The target is a transposase IS200-like domain-containing protein from the Parcubacteria group.

Target sequence: MVTKPRIIQPNNDYHVYNRSANKLRIFHSDTDYNRWFNKIINIKKQTKTIIIAWAILPNHYHFLLKEPDLKTINSCHFTGSIKTSISQFTSRIENAYTKYYNFKHQHTGIIFQGPYRSLLIKNDAHLKEILYYINGNAVKHKIVSDIDDWPYTSYHDYTNKRKNLSIVDKLPTRRVDPTRRVG

Starting minibinder: MSSRLSDADEREVKRFAKRVLELYRKDFGDDDDDGDDFASFLDDSFFKMFKALFRQLKRRERD

The two are predicted to dock like this:
């Protein structure tokens, strides 16, 4: 059997997600969501991970991420056995939040069901499907009836409601250069 | 008028919505969603959200 999710390649896009053990609610209050969000900001900078979409829900999270180019990965000087930006990003945020959760909420043991999943995005249509999937999750699960009432999604990044606090990176623009093909 | 989705774009958004439904059924909501997943998934509020995303993505592609 080929070990496909463990081989993250530069410049490829991945749907990265995990869920709580036994459907445990692991985000209880705005403080919990904001702690996770602040960890995204710091760890994104440390790992140079590219964020296309994100959502935080009471018992799971989703990211749509891009592994940067090899030059950028090498500039991070990752040590140990894990050498990809996405793997470092995801492991660091899960570890940091687990420590916070267990201390804050008097919990012991694991809070995530197992290793996070990382699924390769095959093409542009697949990328868009996952982008819609991630941003629609809170409404689909009836956490809110209106997405404007759920702050913890990249929907607000894309609809320009987060302004300078946006953490999504700019998607490549398919702009055709008018007359300056060479220059 | 130029901000409205064409008929082709409307069909594309509906196609993505159907695929997203398949993703939700495979992921977390196959037996725990109180049994109202398909009808409420296609309500006007949810579809309006997908259209808003689609318009923003189209604008960013043209810029």
């Amino acid at each position: 059997m080929v070990t496909k999710p463990r081989i993250i390649q530069p410049n490829n896009d991945y749907h990265v997600y995990n869920r709580s053990a036994n459907k445990l609610r692991i985000f209880h209050s705005d403080t919990d969501y904001n702690r996770w969000f602040n960890k995204i900001i710091n760890i994104k900078k440390q790992t140079k991970t590219i964020i296309i979409a994100w959502a935080i829900l009471p018992n799971h999270y989703h990211f749509l991420l891009k592994e940067p180019d090899l030059k950028t990965i090498n500039s991070c000087h990752f040590t140990g056995s894990i050498k990809t930006s996405i793997s470092q990003f995801t492991s660091r945020i899960e570890n940091a939040y687990t420590k916070y959760y267990n201390f804050k909420h008097q919990h012991t043991g694991i809070i995530f069901q197992g290793p996070y999943r990382s699924l390769l995005i095959k093409n542009d249509a697949h990328l868009k499907e996952i982008l819609y999937y991630i941003n629609g999750n809170a409404v689909k699960h009836k956490i809110v009836s209106d997405i404007d009432d759920w702050p913890y999604t990249s929907y607000h990044d894309y609809t320009n409601k987060r302004k300078n606090l946006s953490i999504v990176d700019k998607l490549p623009t398919r702009r055709v250069d008018p007359t300056r093909r060479v220059g | 008028m130029s901000s409205r989705l064409s008929d082709a774009d409307e069909r594309e958004v509906k196609r993505f919505a159907k695929r997203v439904l398949e993703l939700y059924r495979k992921d977390f909501g196959d037996d725990d969603d109180d049994g109202d997943d398909f009808a409420s998934f296609l309500d006007d509020s949810f579809f309006k959200m997908f259209k808003a995303l689609f318009r923003q993505l189209k604008r960013r592609e043209r810029d």

Every structure and binding outcome described here came from computation rather than experiment.

The first mutant, D33E, lengthened a binder loop aspartate that formed a salt bridge with target Lys140. The predicted outcome for engagement of the target was no change. Glu33 paired with target Lys23 instead, so one salt bridge may have replaced another. The starting design remained the parent sequence, the best so far and the basis for the next mutant.

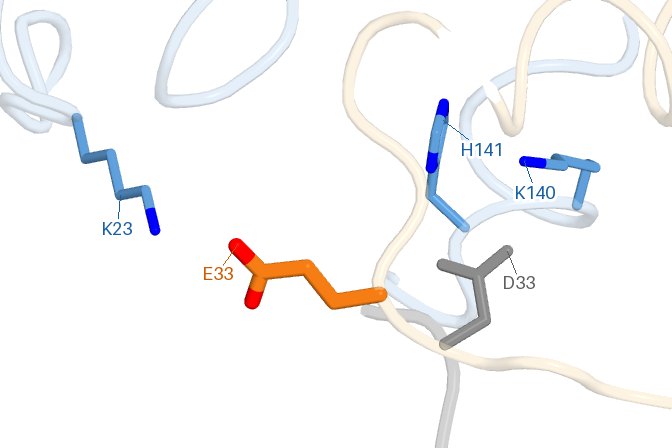
D33E with target Lys23, Lys140 and His141, showing the old side chain in gray, the new one in orange and target residues in blue. These views use one predicted model apiece and draw its polar contacts as dashes; the discussion ignores those that don't recur across predictions.

A52Y put a large ring in binder helix 3, where alanine rested against target Tyr155. The model expected binding to fall, and the mutation was dropped. No reliable pose emerged, but the space beside Tyr155 may have been too tight for tyrosine.

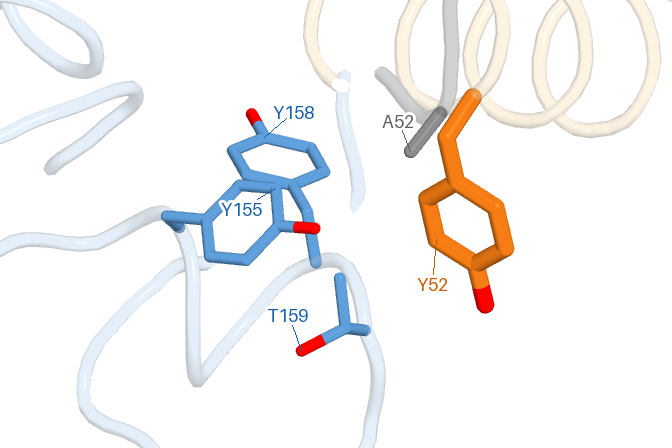
A52Y with target Tyr155, Tyr158 and Thr159.

F28E/R60A replaced Phe28 in helix 1, which touched target Arg19, His60 and His62, and Arg60 in helix 3, which lay against target Tyr158 and hydrogen-bonded to its backbone. The pair left predicted affinity as it was and was not kept. Glu28 formed a salt bridge with target Lys140, perhaps offsetting the lost contacts, while Ala60 only grazed target Pro172 and Thr173.

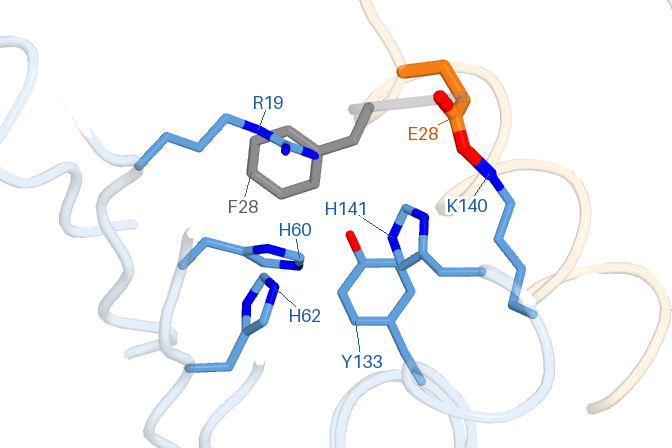
F28E with target Arg19, His60, His62 and Lys140.

R19D/F54L reversed the charge of binder Arg19, the helix 1 salt-bridge partner of target Glu129, and shrank Phe54 in helix 3, which brushed target Tyr132. The computed outcome was a large loss, and both were discarded. The binder could not be placed with confidence. Repulsion between Asp19 and target Glu129 was a plausible cause, although neither mutation was tested alone.

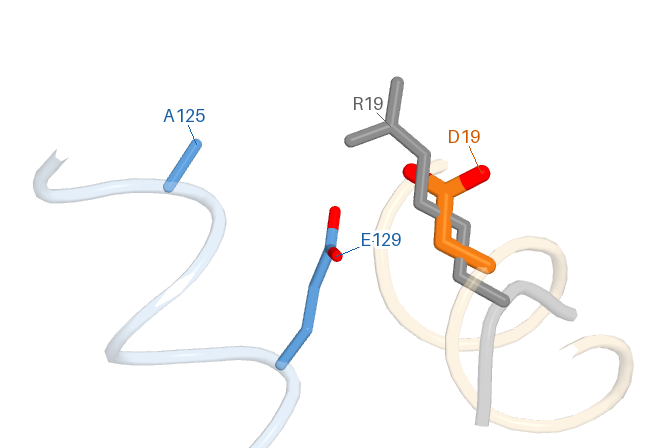
R19D with target Ala125 and Glu129.

F46I exchanged a helix 3 ring lying over target Gly136 for a branched aliphatic side chain. Binding was expected to hold, and the parent sequence stood. Ile46 met target Val139, and binder Phe54 gained a backbone hydrogen bond with target Tyr132. One hydrophobic contact apparently substituted for another.

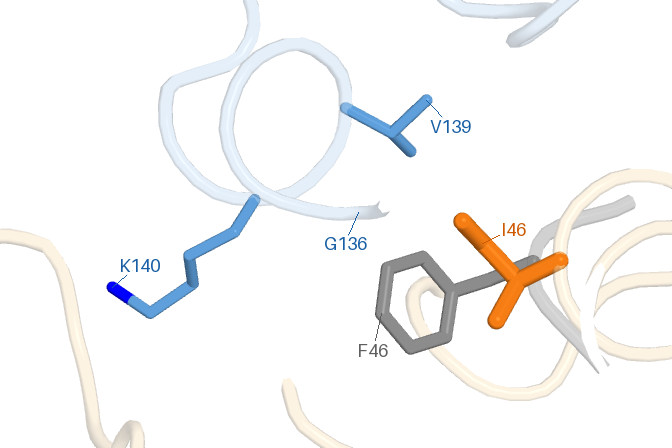
F46I with target Gly136, Val139 and Lys140.

Y24E removed a helix 1 tyrosine that nestled against target Tyr133, Asn137 and Lys140 and hydrogen-bonded to the target backbone at Tyr133, Gly136 and Asn137. It weakened predicted affinity and was rejected. The pose was uncertain, but glutamate probably could not reproduce the ring's packing or the hydroxyl's reach.

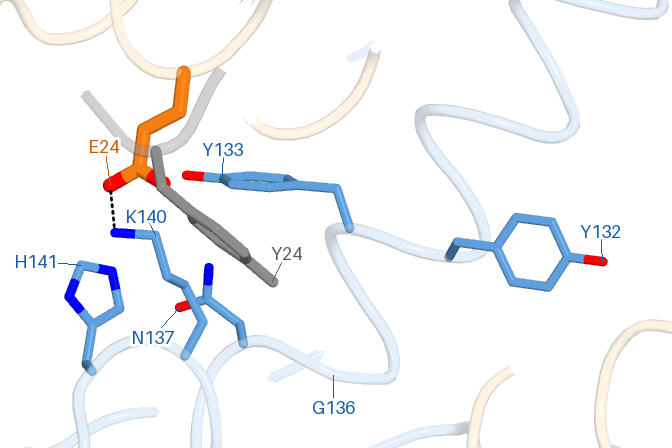
Y24E with target Tyr133, Gly136, Asn137 and Lys140.

F16Y added a hydroxyl to the helix 1 ring seated among target Ala125, Lys128, Glu129 and Tyr132. The modelled outcome was an improvement, and this mutant became the parent sequence. Tyr16 touched the same residues, so the contacts did not explain the gain. A hydroxyl may simply have suited these partly charged surroundings.

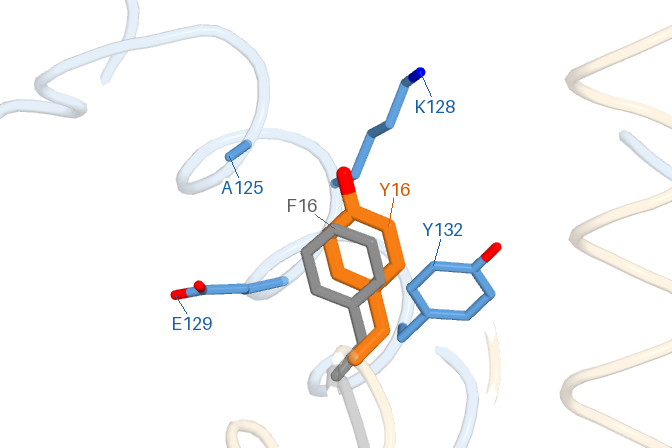
F16Y with target Ala125, Lys128, Glu129 and Tyr132.

L57I moved the branch point of a helix 3 side chain that leaned on target Leu131. The model expected binding to stay level, so leucine was retained. Ile57 kept that contact and also reached target Lys128 and Tyr132, suggesting that either shape could fill the site.

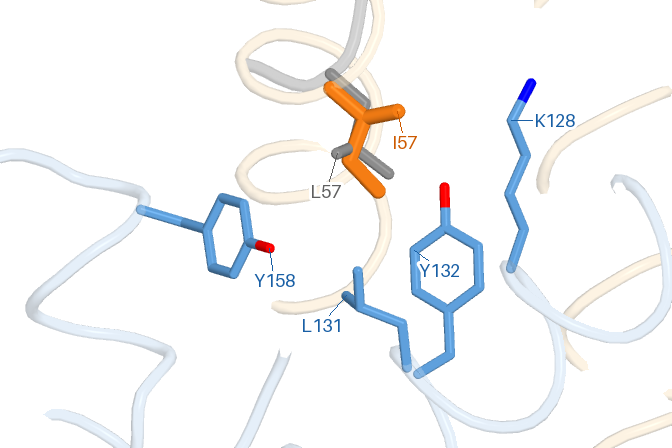
L57I with target Lys128, Leu131, Tyr132 and Tyr158.

L53M altered a helix 3 leucine surrounded by target Leu131, Tyr132, Asn135, Tyr155 and Tyr158. It lowered predicted affinity and was set aside. Met53 lost touch with target Asn135, while the contact with target Gly136 passed from binder Met49 to Phe46. The pocket seemed to fit compact, branched leucine better than a flexible chain.

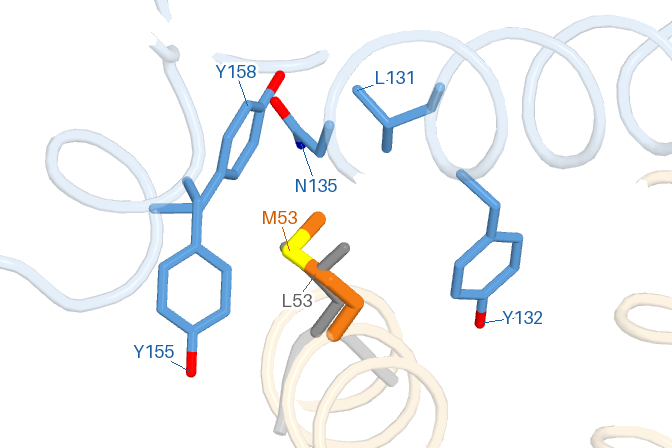
L53M with target Leu131, Tyr132, Asn135, Tyr155 and Tyr158.

L57A cut the leucine facing target Leu131 down to a methyl group. The outcome for predicted engagement was a large loss, and the parent sequence was unchanged. There was no dependable pose, but since isoleucine had been tolerated, the likely problem was missing hydrophobic bulk.

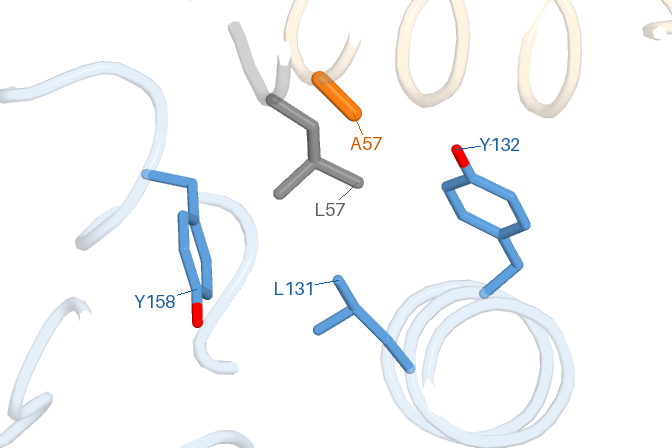
L57A with target Leu131, Tyr132 and Tyr158.

F28W/S45K enlarged Phe28, which by then only skimmed target Arg19, and replaced Ser45 in helix 3, which hydrogen-bonded to the backbone of target Ser145. Binding was expected to hold, and neither mutation was adopted. Trp28 reached target Tyr17, while Lys45 lost the hydrogen bond. Elsewhere, binder Asp30 paired with target Arg19 and binder Phe41 met target Lys142, but binder Tyr24 stopped packing against target Asn137. Gains and losses may have cancelled.

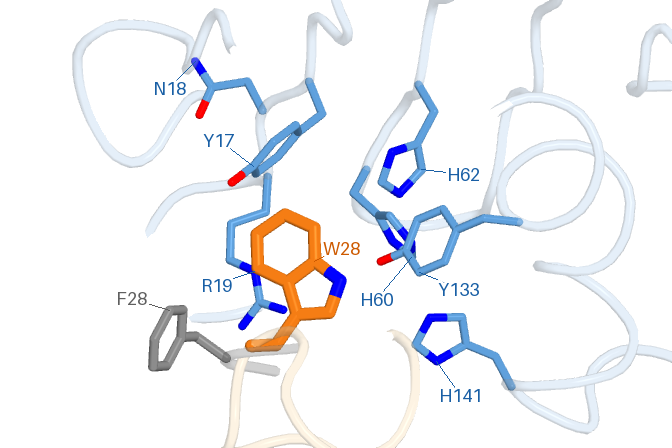
F28W with target Tyr17, Arg19, His60 and His62.

F46Q/L53F made position 46, then against target Val139, polar and put a ring in place of the leucine enclosed by target Leu131, Tyr132, Asn135, Tyr155 and Tyr158. The pair sharply weakened predicted affinity and was discarded. No trustworthy pose was found. Crowding at position 53, lost hydrophobic contact at 46, or both could have been responsible.

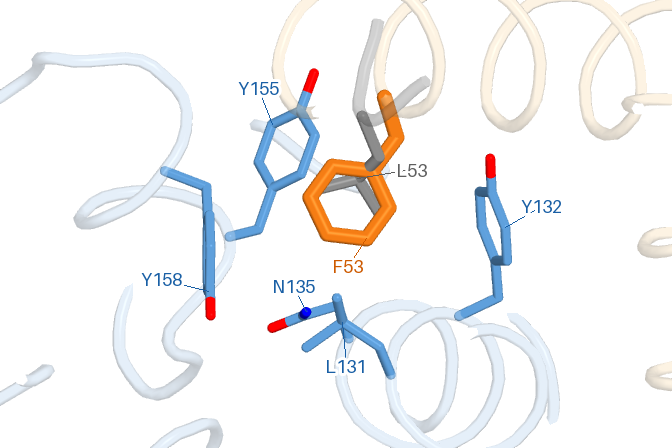
L53F with target Leu131, Tyr132, Asn135, Tyr155 and Tyr158.

F50M/R60N changed the helix 3 phenylalanine resting on target Tyr132 and the arginine that touched and hydrogen-bonded to target Tyr158. The computed outcome was an improvement, and both mutations entered the parent sequence. Met50 stayed on target Tyr132, while Asn60 made only glancing contact with target Pro172. Binder Ser45 gained a hydrogen bond to the backbone of target Ile147, and binder Phe46 and Leu57 picked up target Gly136 and Tyr132, respectively. Helix 3 may have settled more snugly, though neither mutation could be credited alone.

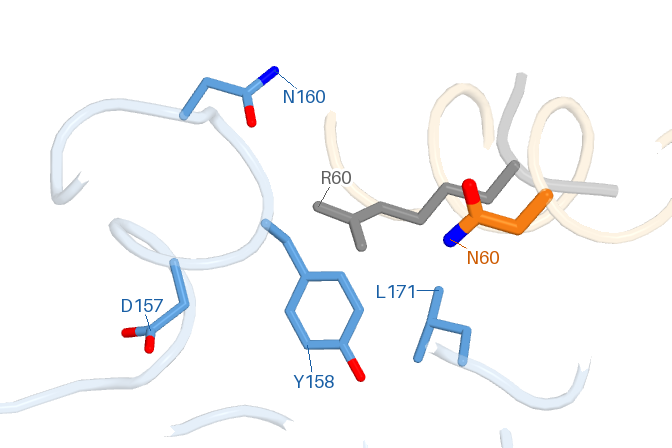
R60N with target Asp157, Tyr158, Asn160 and Leu171.

Y24N/M49I shortened the tyrosine bonded to the target backbone at Tyr133, Gly136 and Asn137, and replaced a helix 3 methionine lying among target Asn135, Gly136, Ile147 and Tyr155. The model expected binding to fall steeply, and the pair was rejected. Asn24 hydrogen-bonded to target Tyr133 but lost the backbone network, and Ile49 traded target Asn135 for Val139. Binder Val20, Leu23 and Ser45 also lost contacts. As with Y24E, a shorter side chain probably could not replace tyrosine, although M49I may have contributed.

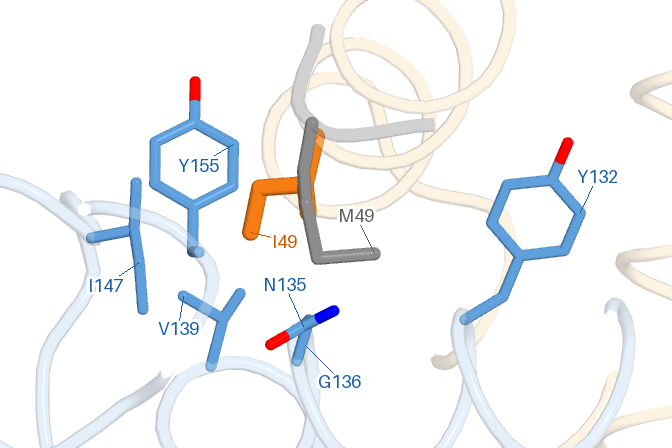
M49I with target Asn135, Gly136, Val139, Ile147 and Tyr155.

D34E/F38S changed a loop aspartate with no stable target contact and a helix 2 phenylalanine that touched target Lys140. Predicted affinity was unaffected, and the parent sequence stood. Neither new residue engaged the target steadily, and binder Ser45 lost its hydrogen bond to target Ile147. Both that bond and the ring at position 38 therefore appeared dispensable.

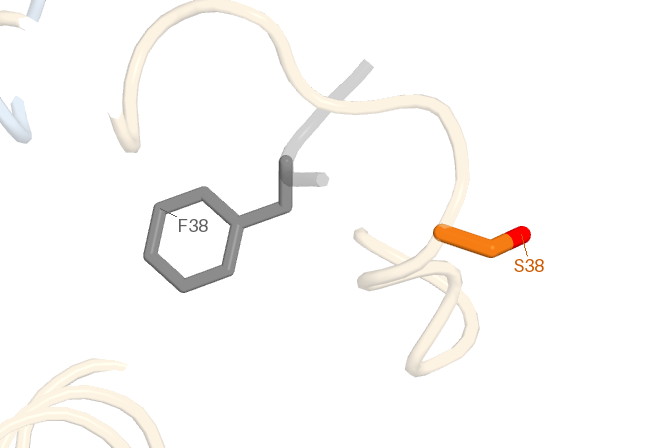
F38S, with the old binder laid onto the new pose and no target residue near enough to draw.

F46I/L57I placed isoleucine at two helix 3 sites, where Phe46 covered target Gly136 and Leu57 touched target Leu131, Tyr132 and Leu171. The predicted outcome was an improvement, and both were kept. Ile46 lay against target Val139 and Lys140, and Ile57 retained target Leu131 and Tyr132. Binder Val20, Tyr24 and Phe28 each lost some packing, so the contacts offered no clear explanation. Each mutation had been neutral alone in an earlier parent sequence, suggesting that the benefit required the combination, the F50M/R60N background, or both.

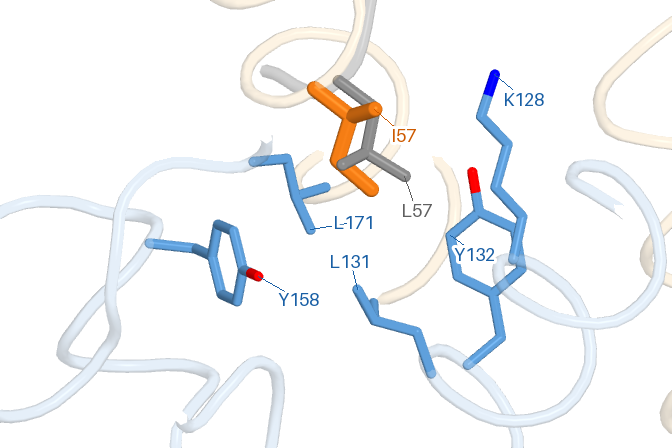
L57I with target Leu131, Tyr132 and Leu171.

That mutant was the best design overall. It carried F16Y/F46I/F50M/L57I/R60N, had a confidently modelled interface, and was predicted to bind far better than the starting minibinder.

Final sequence: MSSRLSDADEREVKRYAKRVLELYRKDFGDDDDDGDDFASFLDDSIFKMMKALFRQIKRNERD

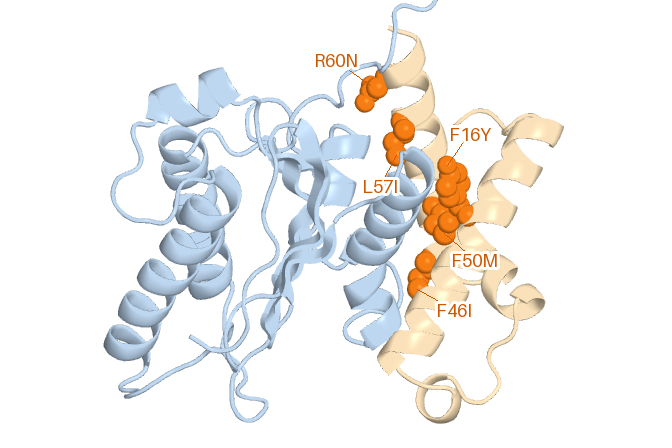
The final complex, with the target in pale blue, the binder in pale orange and the side chains that differ from the start as orange spheres.

Taken together, the predictions favored a binder that laid helices 1 and 3 along the target's helical surface from Ala125 to His141, with helix 3 also reaching target Ile147, Tyr155 and Tyr158. On helix 1, they favored tyrosine at position 16, beside target Lys128 and Glu129, and tyrosine at 24, where it could both pack and hydrogen-bond to the backbone of target Tyr133. A positive charge at 19, opposite target Glu129, probably helped as well.

On helix 3, the predictions favored well-fitted aliphatic side chains against the target's tyrosines and their hydrophobic neighbors: a small alanine at 52, leucine at 53, and leucine-sized bulk at 57. The best combination had methionines at 49 and 50 and isoleucines at 46 and 57, although the evidence for those choices came from paired mutations. Binder positions 28, 33, 34, 38, 45 and 60 tolerated the substitutions tried. The changes to avoid, by these predictions, were a short polar residue at 24, a large ring at 52, methionine at 53 and alanine at 57, and less certainly an acid at 19, a polar residue at 46 or a ring at 53.